# A nanobody against an Alteromonas outer membrane beta-barrel protein

The target, an Alteromonas outer membrane beta-barrel protein, or possibly one domain of it: MLVATLSIKQFENTPEGVPIRDSEAAAVRSDLFYFFEGEDFFQIALKYQNENAQNNVFDYTGIGMDLAYTYPLAVFSKPLKLTVAYQLDVRDYASEQDGGIGREDDRHVVEMSADYAIHNNVDIKLSTQYGDFASSVDGANYQETIAELGINVHF

The starting nanobody: QVQLVESGGGLVQPGGSLRLSCAASGFPVRLFDFAWFRQAPGKEREGVSWLYPASSTTTYVDSVKDRFTISRHNANNTVYLQMNMLKPEDTAIYYCAAKPAFPFYPRPGDEYYWGQGTQVTVSS

Predicted complex (target, then binder):
Amino acid sequence: MLVATLSIKQFENTPEGVPIRDSEAAAVRSDLFYFFEGEDFFQIALKYQNENAQNNVFDYTGIGMDLAYTYPLAVFSKPLKLTVAYQLDVRDYASEQDGGIGREDDRHVVEMSADYAIHNNVDIKLSTQYGDFASSVDGANYQETIAELGINVHF
Amino acid sequence: QVQLVESGGGLVQPGGSLRLSCAASGFPVRLFDFAWFRQAPGKEREGVSWLYPASSTTTYVDSVKDRFTISRHNANNTVYLQMNMLKPEDTAIYYCAAKPAFPFYPRPGDEYYWGQGTQVTVSS
């Protein structure tokens, strides 16, 4: 079964306590969901973003892709969701900082997570994430690993 | 835009039955976890029943177990609460609630969307 969605956002960013800054952004996202014969499903999204700042140094166009696979199962008769996710984001800055040559940033993130509804109204989430960040600017590349444990209580 | 509309409430005698409906729009029910909550006069809102469609898991608070059944009907995008053997203490406003069961939703996936509620009154 296929489900498709479209989302469009437009916003302005003005930091509190500073003179008005003109930073406008527009974002478009389209999602496709594929349900397998079981209850597991796959999500794919394509993303586009354009941000224009009053200082052109921060203008960029971004494209991206999100992929996720969710595998639900029951453990001790309570729902557990296992997710593997991948995000790709590429930003092109129309900056003249590098001698009139634009800057390109690539972001690759892989995440694994488990979300367990341990009790009515209480969820526990464990996740680990690896990011690989690349830039056309020398010395701006890096990798990181994050592990998180969260608890949500719903009223 | 996610919207939930409850219906099927009313006045019923003790021991009677009602079926509540939660019609969802703006998203397929397969992508969301659902719950029914209720709020009795002068009391805090409490969870009643939960449906986790992706794992086919349902749970209930002890006071309604074996009397209430939560279910999903994908074709009409609706979640139901079948309430049997109703007691006066089941009198409350019943709310349908939903949250995303997938990772890349535009708002935090740990917050419920709420319906406006439907009144259930059990009185002789």

The structures and binding effects described here are all predicted, not measured. Numbering is sequential along each chain and follows no antibody scheme.

The site lies mostly on the barrel's strands. In the starting model, CDR1 rests against an aromatic patch of target Phe33, Phe35 and Phe41, while CDR2 covers target Pro72, Pro79 and Asn120. CDR3 reaches from the aromatic patch to target Ala68 and Ala85, and framework residues meet target Phe155.

## CDR3 on the strand surface

Trial 1. With T57N/F104R, predicted binding drops sharply. In the starting design, CDR2 Thr57 touches target Pro79. CDR3 Phe104 lies over target Ala68 and Ala85, bordered by Gln43, Asp66 and Gln87, and its backbone hydrogen-bonds to target Arg29. The variant cannot be placed reliably. A charged arginine probably suits that alanine floor poorly, but the two changes cannot be separated.

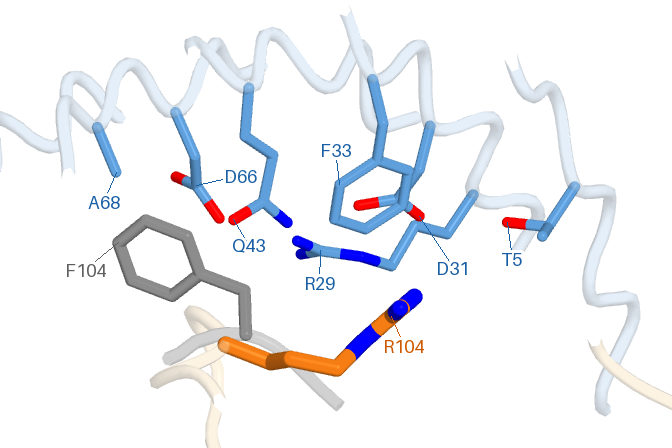
F104R near target Arg29, Gln43, Asp66 and Ala68, with the old side chain gray, the new one orange and target residues blue. Here and below, any dashes link polar atoms that lie close in one sampled model; the discussion ignores those that don't recur across predictions.

Trial 2. Relative to the starting design, R30N/F102W makes a far poorer predicted binder. Both original residues sit on the aromatic patch, CDR1 Arg30 against target Phe35 and CDR3 Phe102 against target Phe33 and Phe41. No dependable complex emerges. Asparagine may be too short or tryptophan too bulky, or both may contribute.

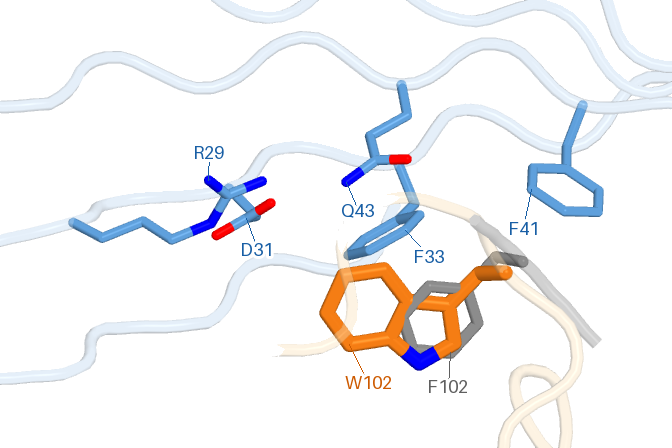
F102W with target Phe33, Phe41 and Gln43.

Trial 3. If you make F104H alone, expected binding goes down steeply. The model again finds no convincing placement, and here one side chain is responsible. Histidine keeps a flat ring but is smaller and more polar, so the likely problem is that target Ala68 and Ala85 offer nonpolar packing and little to satisfy its ring nitrogens.

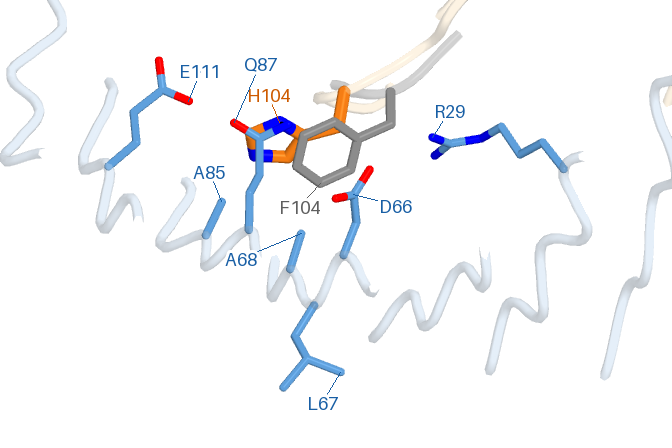
F104H with target Asp66, Ala68, Ala85 and Gln87.

Trial 4. For the binder carrying F102Y, modelled association is favored over the starting design. Tyr102 keeps target Phe33 and Phe41 and also reaches Gln43. Nearby, the backbone of binder Pro103 gains a hydrogen bond to that glutamine, and binder Lys99 no longer sits close to the like charge of target Lys81. Tyrosine plausibly suits a spot where an aromatic patch meets a polar edge. This becomes the best design so far.

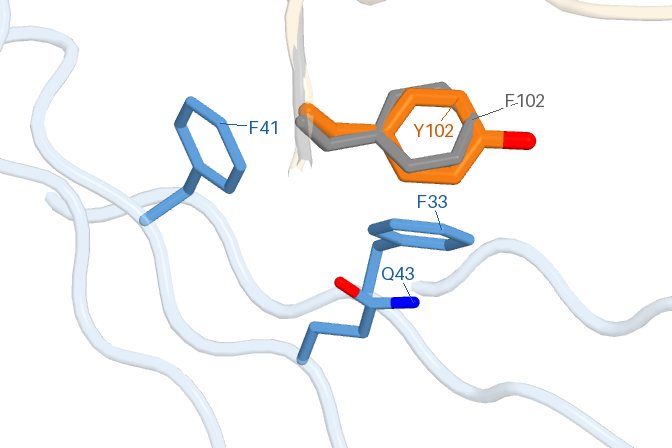
F102Y with target Phe33, Phe41 and Gln43.

Trial 5. For F104W, the predicted direction of binding is downward. The indole keeps the phenylalanine's neighbors and adds target Leu67, and binder Pro106 gains a backbone hydrogen bond to target Lys9. However, the backbone hydrogen bond to target Arg29 disappears, and binder Pro103 leaves target Ala68 and Thr83. The larger ring seems to fit at the expense of the surrounding loop, so Phe104 stays.

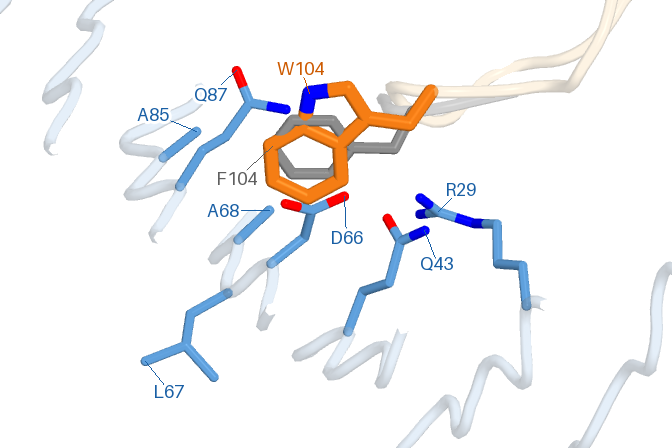
F104W with target Arg29, Leu67, Ala68 and Ala85.

## The aromatic patch and the target's chain ends

Trial 6. Given R30A/W50F/Y102R, computed binding drops a long way. In the best design so far, binder Arg30 touches target Met1 and Phe35 and forms a salt bridge with Glu39, while binder Trp50 hydrogen-bonds to target Asn120 and Asn121. Neither replacement holds a stable contact. The nanobody docks differently, with its Arg102 against target Tyr142, away from the aromatic patch. No single change can be blamed.

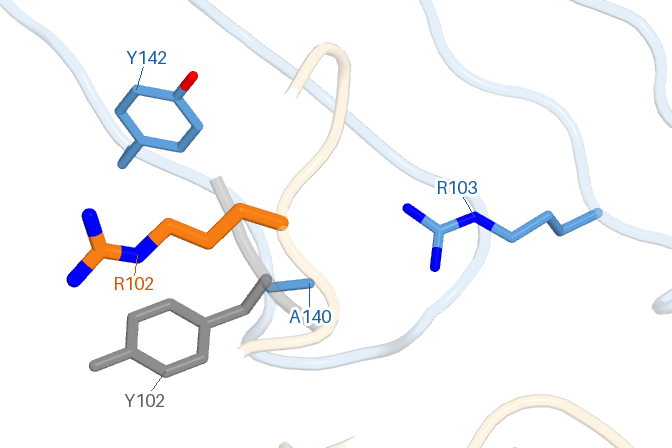
Y102R with target Arg103, Ala140 and Tyr142, the old binder laid onto the new pose.

Trial 7. Compared with the best design so far, R30G makes a poorer binder in the prediction. Glycine only grazes target Phe35 and loses both Met1 and the salt bridge to Glu39. Arginine's long aliphatic stem and charged tip may both be useful here, and glycine could also loosen CDR1. Arg30 is kept.

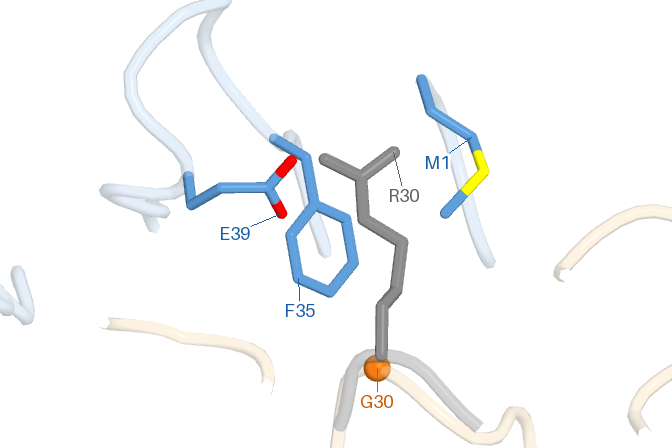
R30G with target Met1, Phe35 and Glu39.

Trial 8. If you make D110H in CDR3, predicted binding stays about where it is. Asp110 rests against target Asn152 and makes a backbone hydrogen bond to target His154, whereas histidine only brushes them. Elsewhere, binder Phe104 gains target Leu67 and binder Ser55 loses target Pro79. The aspartate's contacts appear dispensable, but the change is not carried forward.

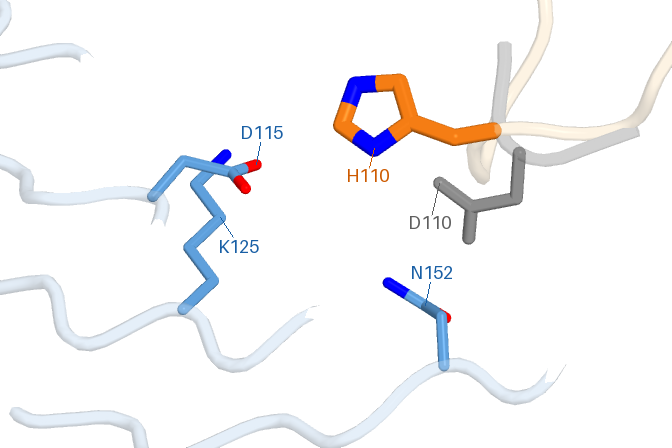
D110H with target Asp115, Lys125 and Asn152.

## CDR2 and the middle of CDR3

Trial 9. With P53G/S55G/Y102F, modelled association is disfavored relative to the best design so far. Binder position 53 hardly engages the target either way. Gly55 gives up the serine's contacts with target Pro72, Leu73 and Pro79, and Phe102 loses target Gln43. Salt bridges from binder Arg30 and Arg72 to target Glu39 also go. Undoing F102Y probably costs something, and the glycines may make CDR2 too flexible, though neither effect is isolated.

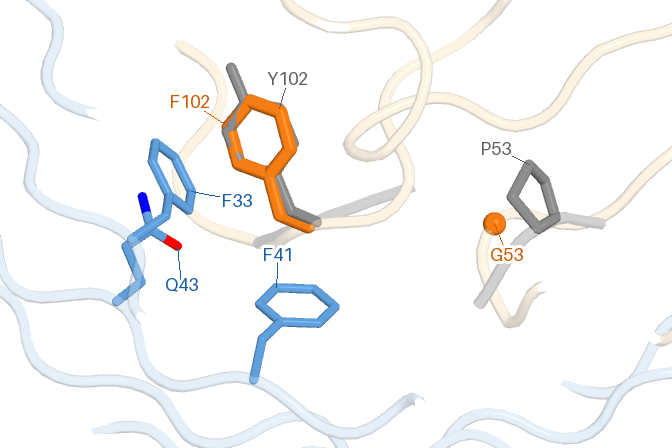
Y102F and P53G, with target Phe33, Phe41 and Gln43.

Trial 10. For S55I/T57I/Y102F, predicted binding shows no clear movement. The isoleucines keep the old CDR2 contacts and both add target Ala74, with Ile57 also reaching target Ser77. Phe102 retains target Gln43 this time, so that contact does not require a hydroxyl. The salt bridges to target Glu39 are lost again. Broader nonpolar packing may offset the loss of tyrosine, and the best design so far stands.

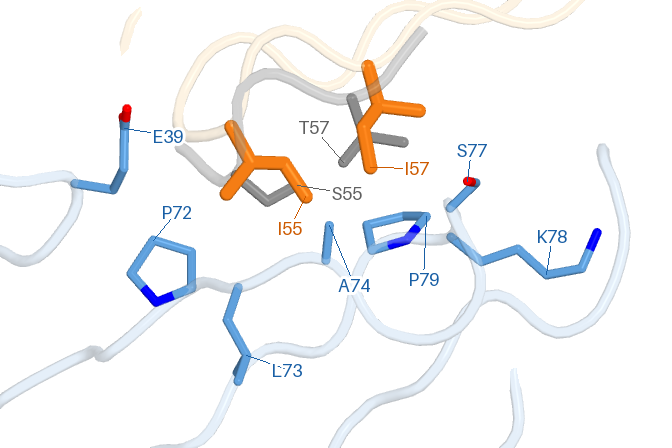
S55I and T57I with target Pro72, Leu73, Ala74, Ser77, Lys78 and Pro79.

Trial 11. Given Y102L/F104H/Y112T, expected binding falls heavily. These changes take binder Tyr102 off the aromatic patch, Phe104 off the alanine floor and Tyr112 off target His154, leaving no trustworthy pose. F104H was very damaging alone and could be sufficient, so we learn little about the other two.

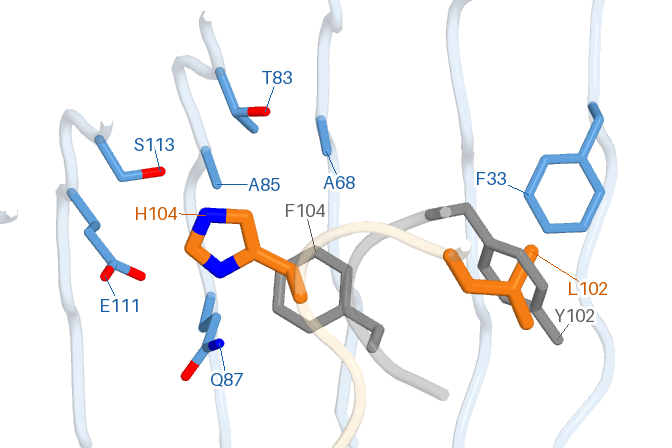
F104H and Y102L with target Phe33, Ala68, Thr83 and Ala85.

Trial 12. Relative to the best design so far, S55G/T57L/A101V makes a better predicted binder. Leu57 extends the threonine's contacts with target Lys78 and Pro79 to Ala74 and Ser77. Val101 settles against target Phe41, which alanine scarcely reached. Gly55 loses most of the serine's packing. Binder Arg30 trades its salt bridge for a hydrogen bond to the backbone of target Gly38, and binder Asp33 loses its salt bridge with target Lys81. The larger aliphatic side chains plausibly outweigh these losses, but the credit belongs to the set. All three changes are carried forward.

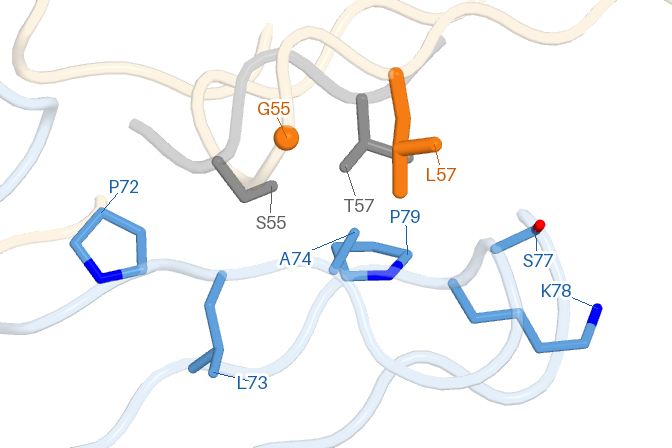
T57L and S55G with target Leu73, Ala74, Ser77, Lys78 and Pro79.

## Along CDR3 and at the base of CDR2

Trial 13. If you make G109A, computed binding stays essentially level. Neither glycine nor alanine holds a consistent target contact at this CDR3 position. The methyl group seems to be tolerated without contributing, and the change is set aside.

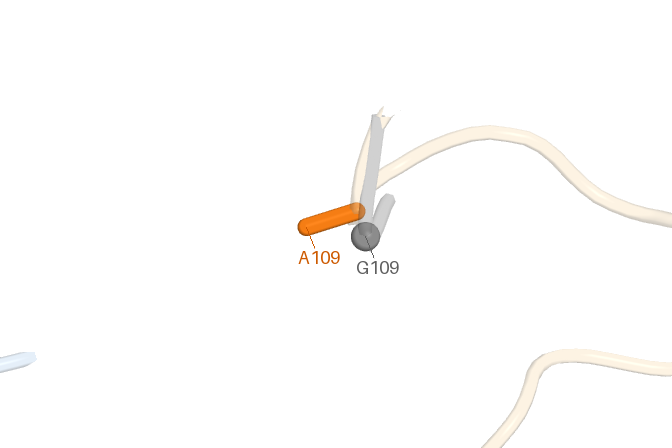
G109A, with no target residue close enough to be drawn.

Trial 14. For the binder carrying Y52T, predicted association is less favorable than for the best design so far. In CDR2, Tyr52 lies against target Pro79 and hydrogen-bonds to Asn120. Threonine instead touches target Pro72 and hydrogen-bonds to Glu39, in a shifted pose. Some contacts form elsewhere, but binder Phe27 loses target Thr5, and binder Pro28 loses target Val3 and Phe35. Tyrosine's reach may help set the docking position, and it stays.

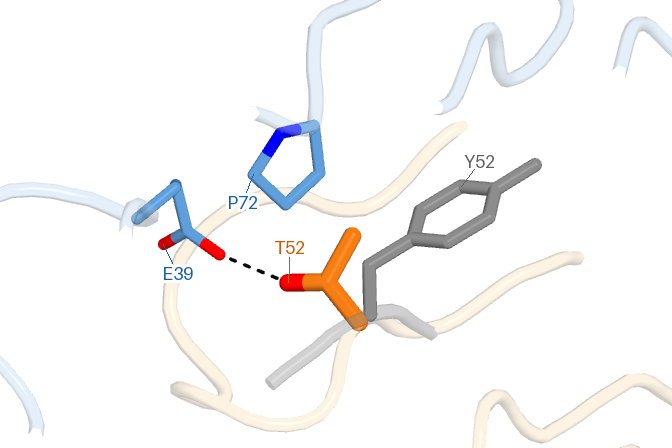
Y52T with target Glu39 and Pro72, the old binder laid onto the new pose.

Trial 15. For L31Y/F104L, modelled binding heads sharply downward. CDR1 Leu31 normally nestles among target Phe33, Phe35 and Phe41, and Phe104 covers the alanine floor. The variant has no reliable placement to inspect. Tyrosine could crowd the patch and leucine could cover the floor less well than a flat ring, but their shares are unknown.

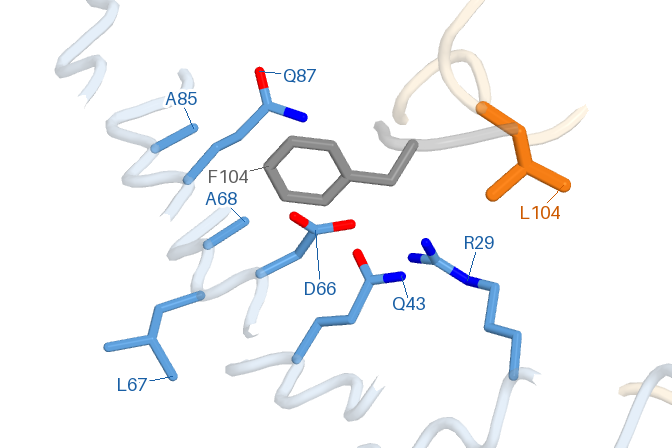
F104L with target Asp66, Ala68, Ala85 and Gln87, the variant laid onto the earlier design's pose.

Trial 16. With Y105P/G109A, predicted binding rises. Neither original residue holds a lasting target contact, but Pro105 now meets target Arg29 and Ala109 meets target Asn152. Binder Tyr102 and Phe104 both regain packing against target Gln43, whose hydrogen bond passes from the backbone of Pro103 to that of Phe104. Binder Asp110 loses its backbone bond to target His154. Since G109A alone was neutral, the proline probably drives the gain, perhaps by stiffening CDR3, although the two may cooperate. Both are kept.

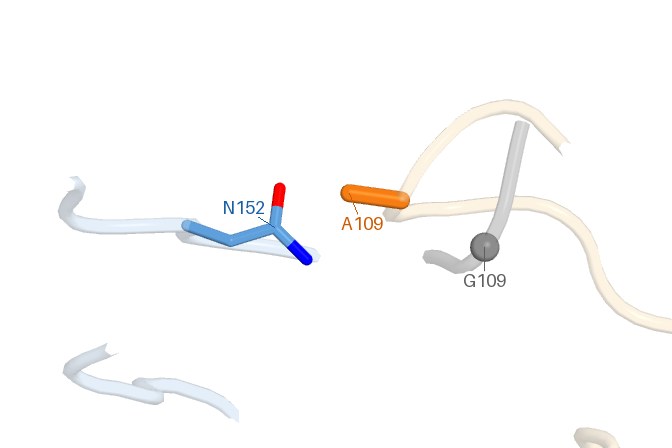
G109A with target Asn152.

## The whole interface

The best design overall comes from trial 16 and carries S55G/T57L/A101V/F102Y/Y105P/G109A. It is predicted to bind far better than the start, with a confidently modelled interface.

Its sequence: QVQLVESGGGLVQPGGSLRLSCAASGFPVRLFDFAWFRQAPGKEREGVSWLYPAGSLTTYVDSVKDRFTISRHNANNTVYLQMNMLKPEDTAIYYCAAKPVYPFPPRPADEYYWGQGTQVTVSS

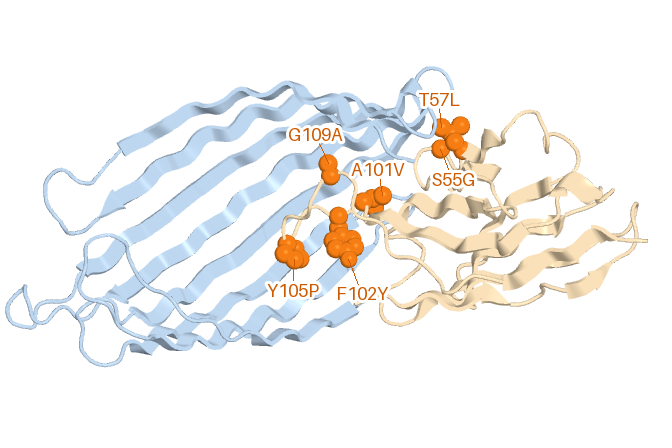
The final complex, target pale blue and binder pale orange, with side chains that differ from the start as orange spheres.

The predictions favor a binder that lays well-fitted rings on the barrel's strands. Binder position 104 prefers phenylalanine over target Ala68 and Ala85, and position 102 does best as tyrosine between target Phe33, Phe41 and Gln43. Arg30 and Tyr52 are worth keeping in the binder, as is Leu31 on less direct evidence. Around this core, the favored design has aliphatic side chains at 57 and 101 and proline at 105, each supported only in combination. Positions 109 and 110 appear more forgiving.

The predictions argue against histidine or tryptophan at 104 and against cutting back the side chains at 30 or 52. Combinations that put arginine at 102 or 104 also fare badly. Individual salt bridges appear negotiable, provided the nonpolar packing across the strands is preserved.